Client: My minibinder is modelled against a largely helical, lysine- and arginine-rich surface of the ribonuclease P protein component from a Flavobacteriaceae bacterium.

The target: MLTEKTTFMKPLKKNSKRVFILKKNSSFNKLFSTGKSFHSGDIVLKSFVNDNELNMIRFGFAVVKNPHFNAVKKNRIKRLLKEAVIKKIDFINESFSSGDYIIAFRGSPATDSEYIFKNVFSVLKKVVLSK

The starting binder: DRRKEAEKIADEFVAKMYKKNEKRFIKKMIKNGYSEDQAEDIFEDLADDYFQYVLDYYMANYSSSLSDAGPIKIQRKEFKKLYKEYLNQ

What holds them together?

Consultant: All structures and binding outcomes here are computed predictions, not measurements. The binder's first helix lays A15 and Y18 against target V72, with D11 pairing with target R76 and R79. Its second helix offers acidic side chains to several target lysines and rests F51 on target R79. We'll call the best design so far the reference.

Client: The first mutant has D41→W and F51→D. Binder D41 grazes target K23 and K24, while F51 lies on R79. Is the target held more firmly?

Consultant: No, far less firmly by prediction, with no reliable pose. Losing the ring on R79 or adding bulk near the lysines could each be responsible.

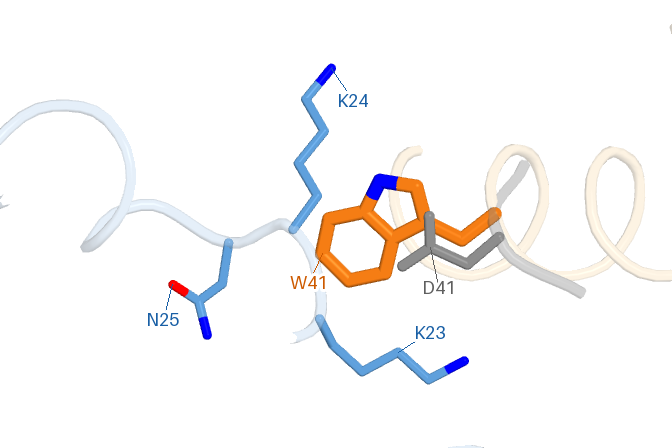
D41→W overlaid on the earlier pose near K23, K24 and N25, with old side chains gray, new ones orange and target residues blue. Throughout, dashed lines are the polar contacts of just the one model drawn; the text goes by what most predictions agree on, which may be fewer bonds.

Client: I need something at least as good as the reference. Does Q52→Y, at a second-helix position without steady target contact, clear that bar?

Consultant: Yes, it is predicted to surpass it and becomes the reference. Y52 packs against target R79 and hydrogen-bonds to E83. Tyrosine probably suits this spot because its ring can lie along arginine while its hydroxyl reaches the carboxylate.

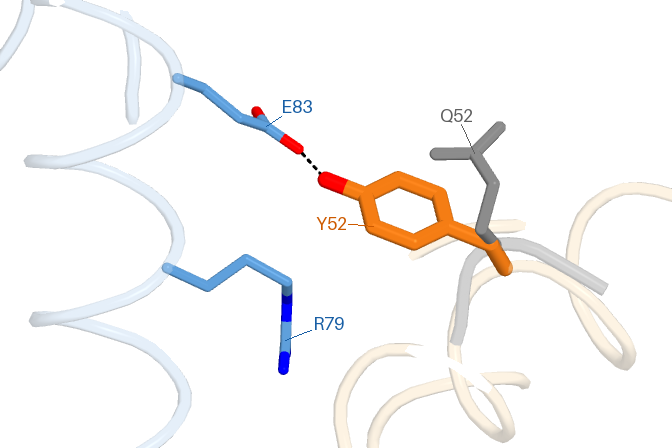
Q52→Y with target R79 and E83.

Client: How would Y18→L, A47→V, D48→T and F51→Y change engagement? Y18 covers target A71, V72 and N75, A47 brushes N75, D48 pairs with R79 and K82, and F51 sits on R79.

Consultant: Predicted engagement weakens greatly, and no dependable pose emerges. Removing D48's charge or Y18's ring may be costly, but four simultaneous replacements leave the cause open.

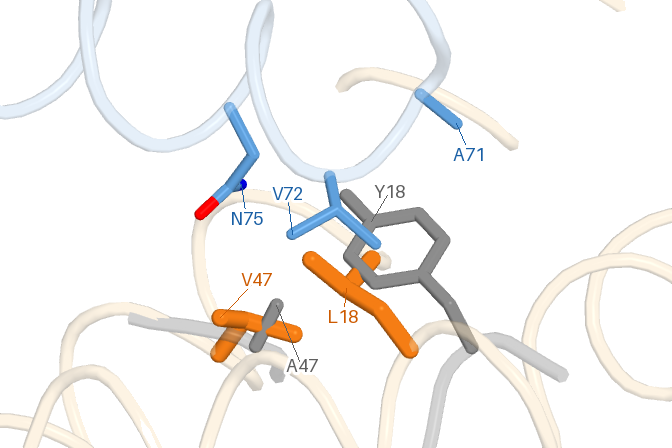
Y18→L and A47→V with target A71, V72 and N75.

Client: True or false: A15→E, where the binder's alanine touches target V72, gives looser binding than the reference.

Consultant: False; predicted binding is roughly equal, so A15 stays. The glutamate still packs on V72, presumably through its carbon stem, and gains no salt bridge.

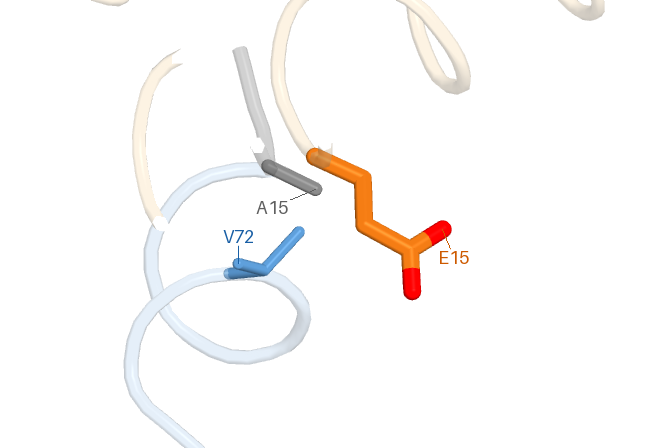
A15→E with target V72.

Client: I'm curious whether D37→G with D41→F tightens the hold. Both aspartates skim target K24, and D41 also skims K23.

Consultant: No, the computed hold is far weaker, without a credible pose. Glycine may loosen the second helix, and phenylalanine removes negative charge near the lysines; either could matter.

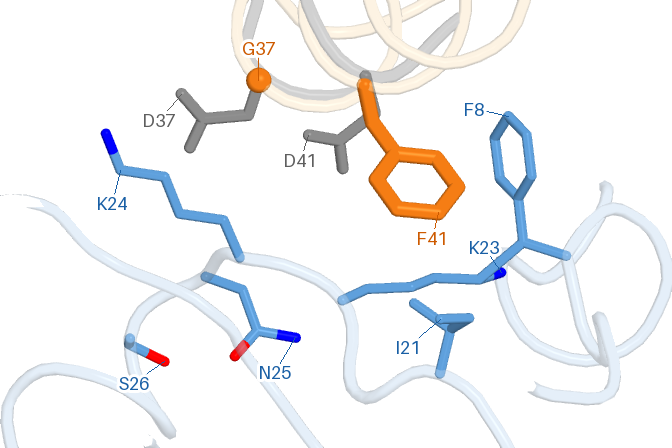
D37→G and D41→F near target K23, K24, N25 and S26.

Client: Does D37→T alone, replacing that light touch on target K24, meet the reference's standard?

Consultant: Yes, it about matches it in the predictions, and the reference stands. T37 has no steady contact, suggesting that this aspartate contributes little.

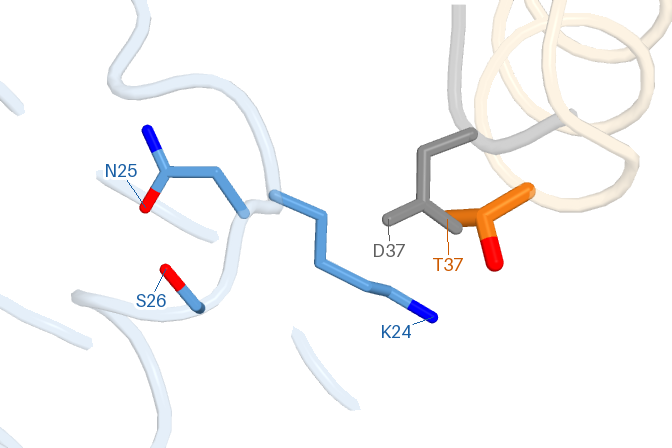
D37→T with target K24, N25 and S26.

Client: What do D37→I and F51→M do to engagement, given D37 at the fringe of target K24 and F51 on R79?

Consultant: They sharply weaken it in the model, which finds no convincing pose. Since position 37 tolerates threonine, I suspect the loss of the flat ring on R79, though isoleucine isn't cleared.

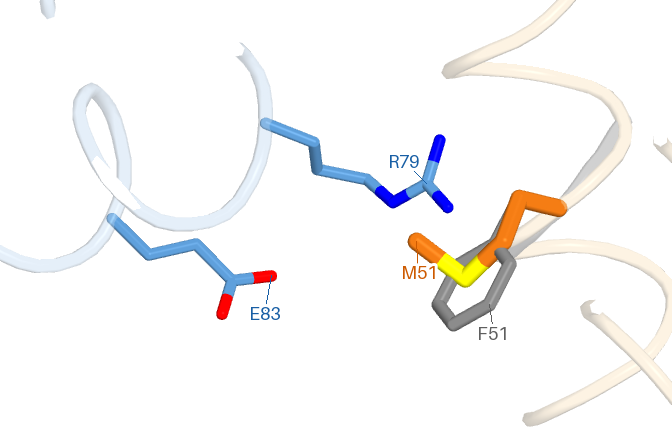
F51→M overlaid on the earlier pose, with target R79 and E83.

Client: Next come I9→L, A15→E, A47→E and Y83→F. Binder I9 and Y83 lack steady target contacts, A15 meets V72, and A47 grazes N75. True or false: this mutant binds less tightly.

Consultant: True, much less tightly by prediction, and its placement is uncertain. A15→E is neutral alone, which points to the others or their combination. The contacts don't explain it.

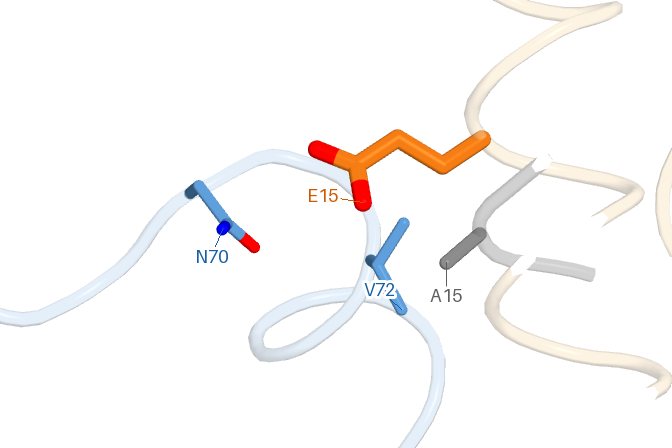
A15→E with target N70 and V72.

Client: Would D45→Q with Y52→I grip more firmly? D45 forms a salt bridge with target K10, and Y52 engages R79 and E83.

Consultant: No, the predicted grip is far weaker, with no trustworthy pose. Glutamine lacks the charge and isoleucine lacks both ring and hydroxyl, so either loss might account for it.

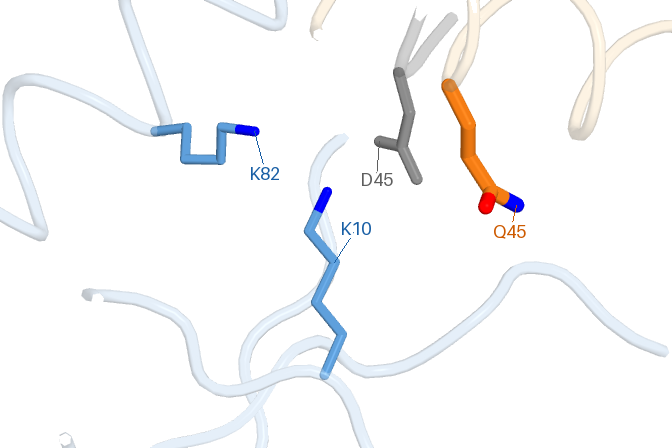
D45→Q with target K10 and K82.

Client: Is E44→S with L55→K at least as good as the reference? E44 pairs with target K78, while L55 has no steady partner.

Consultant: Yes, it is predicted to be better, and both replacements carry forward. The pose shifts: S44 hydrogen-bonds to target N75, including a backbone contact, while Y18 loses its hydrogen bond there. K55 makes no steady contact. A small polar residue may let the helix settle against N75, but neither replacement is isolated.

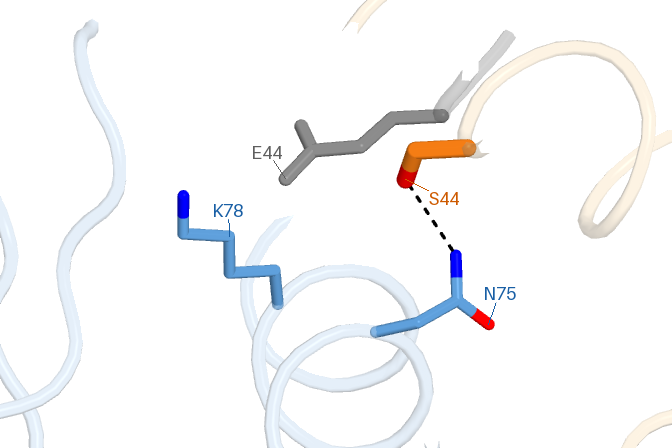
E44→S with target N75 and K78.

Client: How does engagement respond to D1→S and F51→Y? The binder's first residue has no steady contact, and F51 rests on target R79.

Consultant: It strengthens in the model, making this the reference. Y51 keeps a ring on R79, and S1 finds no partner, so the contacts don't explain the gain. Tyrosine here also accompanied an earlier large loss, but with different companions.

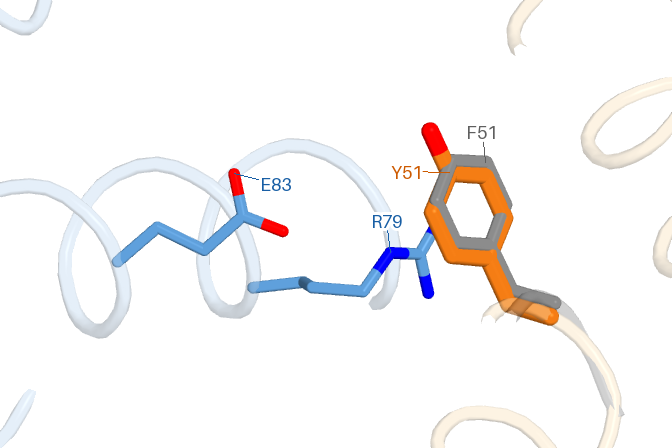
F51→Y with target R79 and E83.

Client: True or false: K4→F with Y51→W loosens binding. K4 only brushes target E114, and Y51 lies against R79.

Consultant: True; predicted binding falls steeply and no pose is dependable. Tryptophan may be too large here, or phenylalanine may suit the acidic neighbor of position 4 poorly.

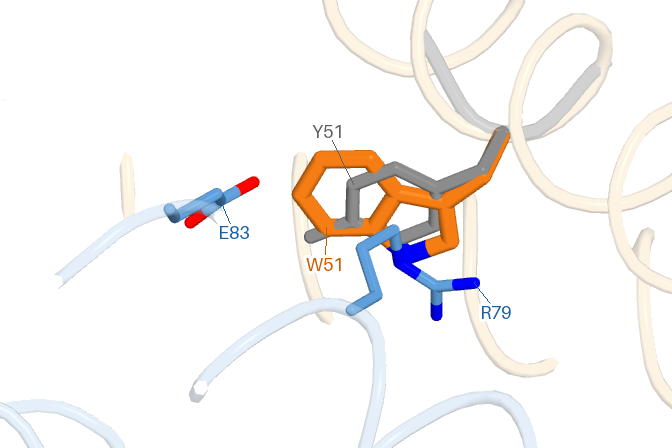
Y51→W overlaid on the earlier pose, with target R79 and E83.

Client: I wonder whether K4→G and D45→P give a firmer hold. K4 grazes target E114, and D45 now only grazes K10 and K23.

Consultant: No, a much weaker one is predicted, with placement unresolved. Both positions are helical, and glycine and proline tend to destabilize helices, so the binder's fold may suffer.

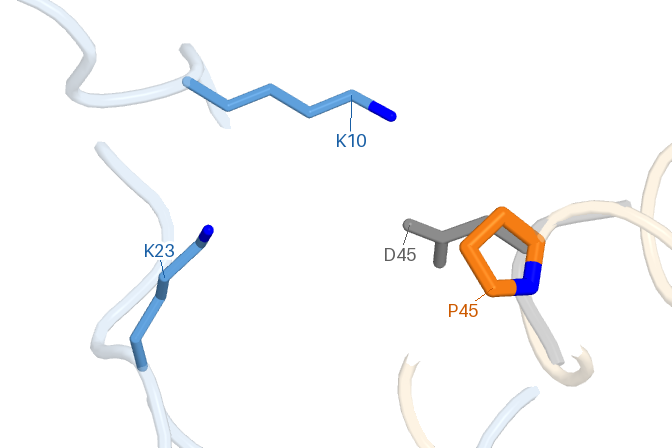
D45→P with target K10 and K23.

Client: Does K20→A with S44→E clear the reference's bar? Binder K20 has no steady contact, and S44 hydrogen-bonds to target N75.

Consultant: No, it is predicted to fall short. The pose moves, E44 trades the N75 bonds for a salt bridge with K78, and A20 has no steady partner. That trade may be unfavorable in this setting, though K20→A could contribute.

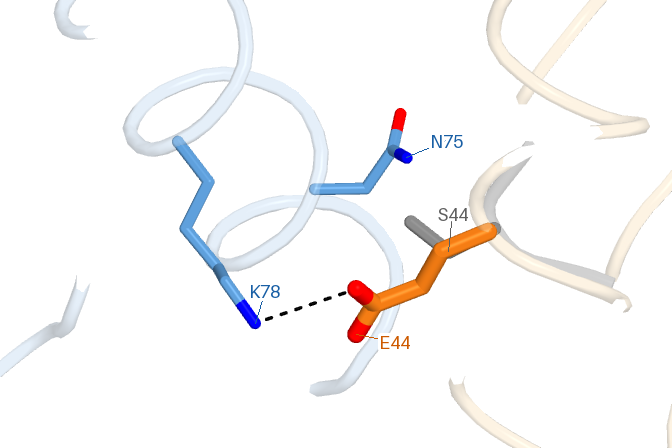
S44→E with target N75 and K78.

Client: How would Y18→H, S44→E, A47→E and I72→Q affect engagement? Y18 covers target A71, V72 and N75, S44 bonds to N75, A47 brushes it, and binder I72 lacks steady contact.

Consultant: Computed engagement strengthens, and all four enter the reference. In a shifted pose, H18 covers A71 and V72, E44 packs on N75 and pairs with both K78 and K82, and E47 pairs with R79. Q72 has no steady contact.

Elsewhere, binder E7 gains a hydrogen bond to S113 and K55 a salt bridge to E83, while D11 loses its bridge to R79 and D48 its bond to N75. The wider charge network plausibly outweighs those losses, so glutamate's value at 44 seems to depend on context. No single replacement can take the credit.

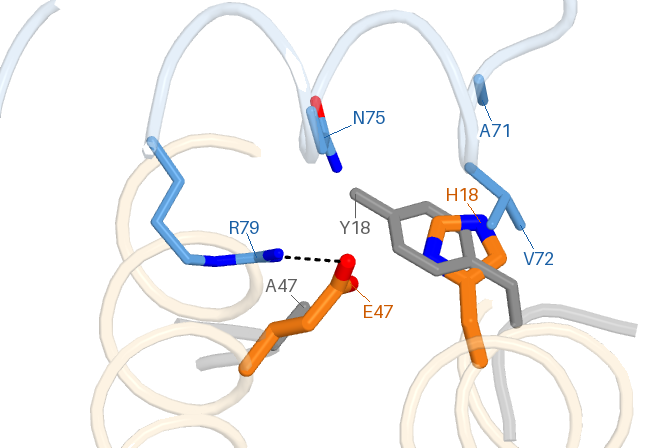
Y18→H and A47→E with target A71, V72, N75 and R79.

Client: True or false: D11→E with E44→R binds less tightly. D11 pairs with target R76, and E44 with K78 and K82.

Consultant: True, far less tightly by prediction. E11 preserves the R76 bridge, but R44 packs on N75 and K78, bringing positive charges together. The pose shifts and E47 loses its bridge to R79. The charge reversal is the likelier cause.

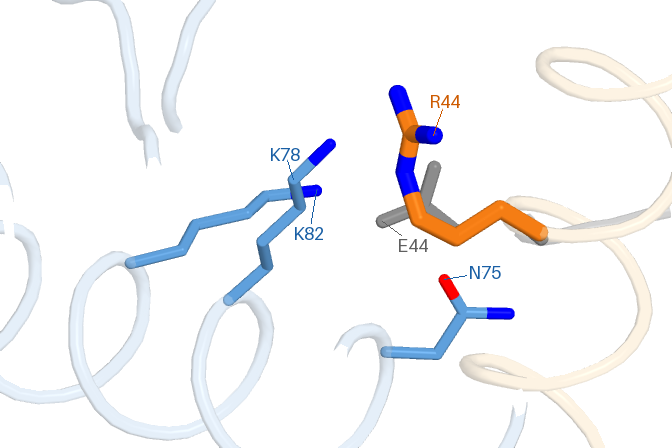
E44→R with target N75, K78 and K82.

Client: Does D41→L, replacing an aspartate that now forms a salt bridge with target K23, leave the target bound more firmly?

Consultant: No, much less firmly in the model. L41 makes no steady contact, and a new bridge from binder K4 to E114 doesn't compensate. This lone replacement suggests the acid matters, consistent with the losses in mutants carrying tryptophan or phenylalanine there.

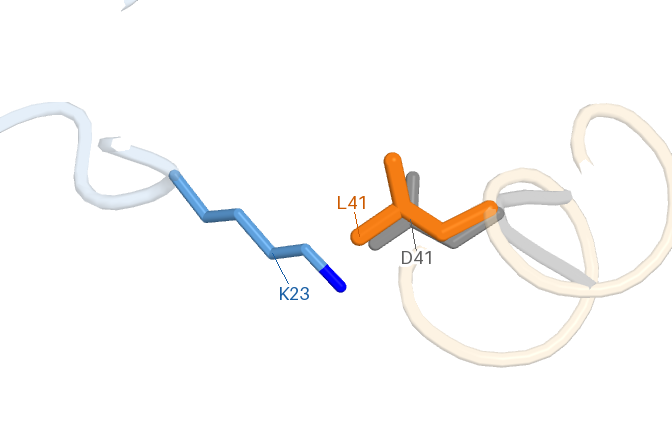
D41→L with target K23.

Client: Which design comes out best overall?

Consultant: The mutant that introduced H18 and E47, predicted to bind far better than the start, with a confidently modelled interface. It carries D1→S, Y18→H, A47→E, F51→Y, Q52→Y, L55→K and I72→Q, with glutamate restored at 44.

Its sequence: SRRKEAEKIADEFVAKMHKKNEKRFIKKMIKNGYSEDQAEDIFEDLEDDYYYYVKDYYMANYSSSLSDAGPQKIQRKEFKKLYKEYLNQ

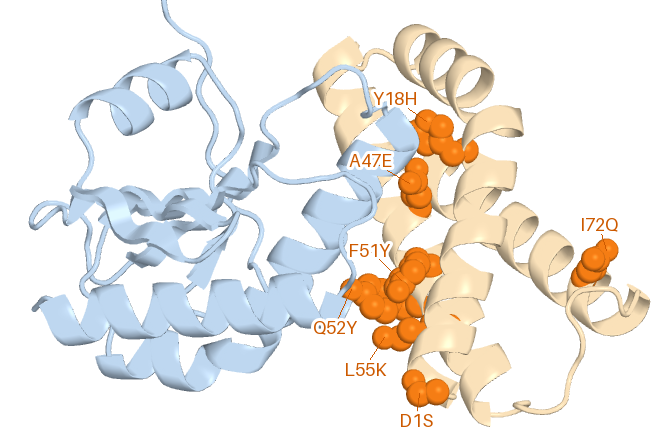
The final complex, with the target pale blue, the binder pale orange and side chains that differ from the start as orange spheres.

Client: So what does this target want from a binder?

Consultant: The predictions favor an acidic second helix with aromatic rings beside target R79. Binder D41 pairs with K23, E44 with K78 and K82, D45 with K10, E47 with R79, and D48 with R79 and K82. Y51 and Y52 pack on R79, while Y52's hydroxyl and K55 meet E83. On the first helix, D11 pairs with R76, a ring at 18 covers A71 and V72, and K4 and E7 reach D112 and S113.

The clearest single-replacement evidence supports tyrosine at 52 and aspartate at 41. Positions 15 and 37 each tolerate a substitute, and 44 can take serine or glutamate depending on its surroundings. Avoid hydrophobic residues at 41. On the less certain evidence of combined replacements, also avoid positive charge at 44, anything at 51 that departs from a phenylalanine-sized ring, and glycine or proline within the binding helices.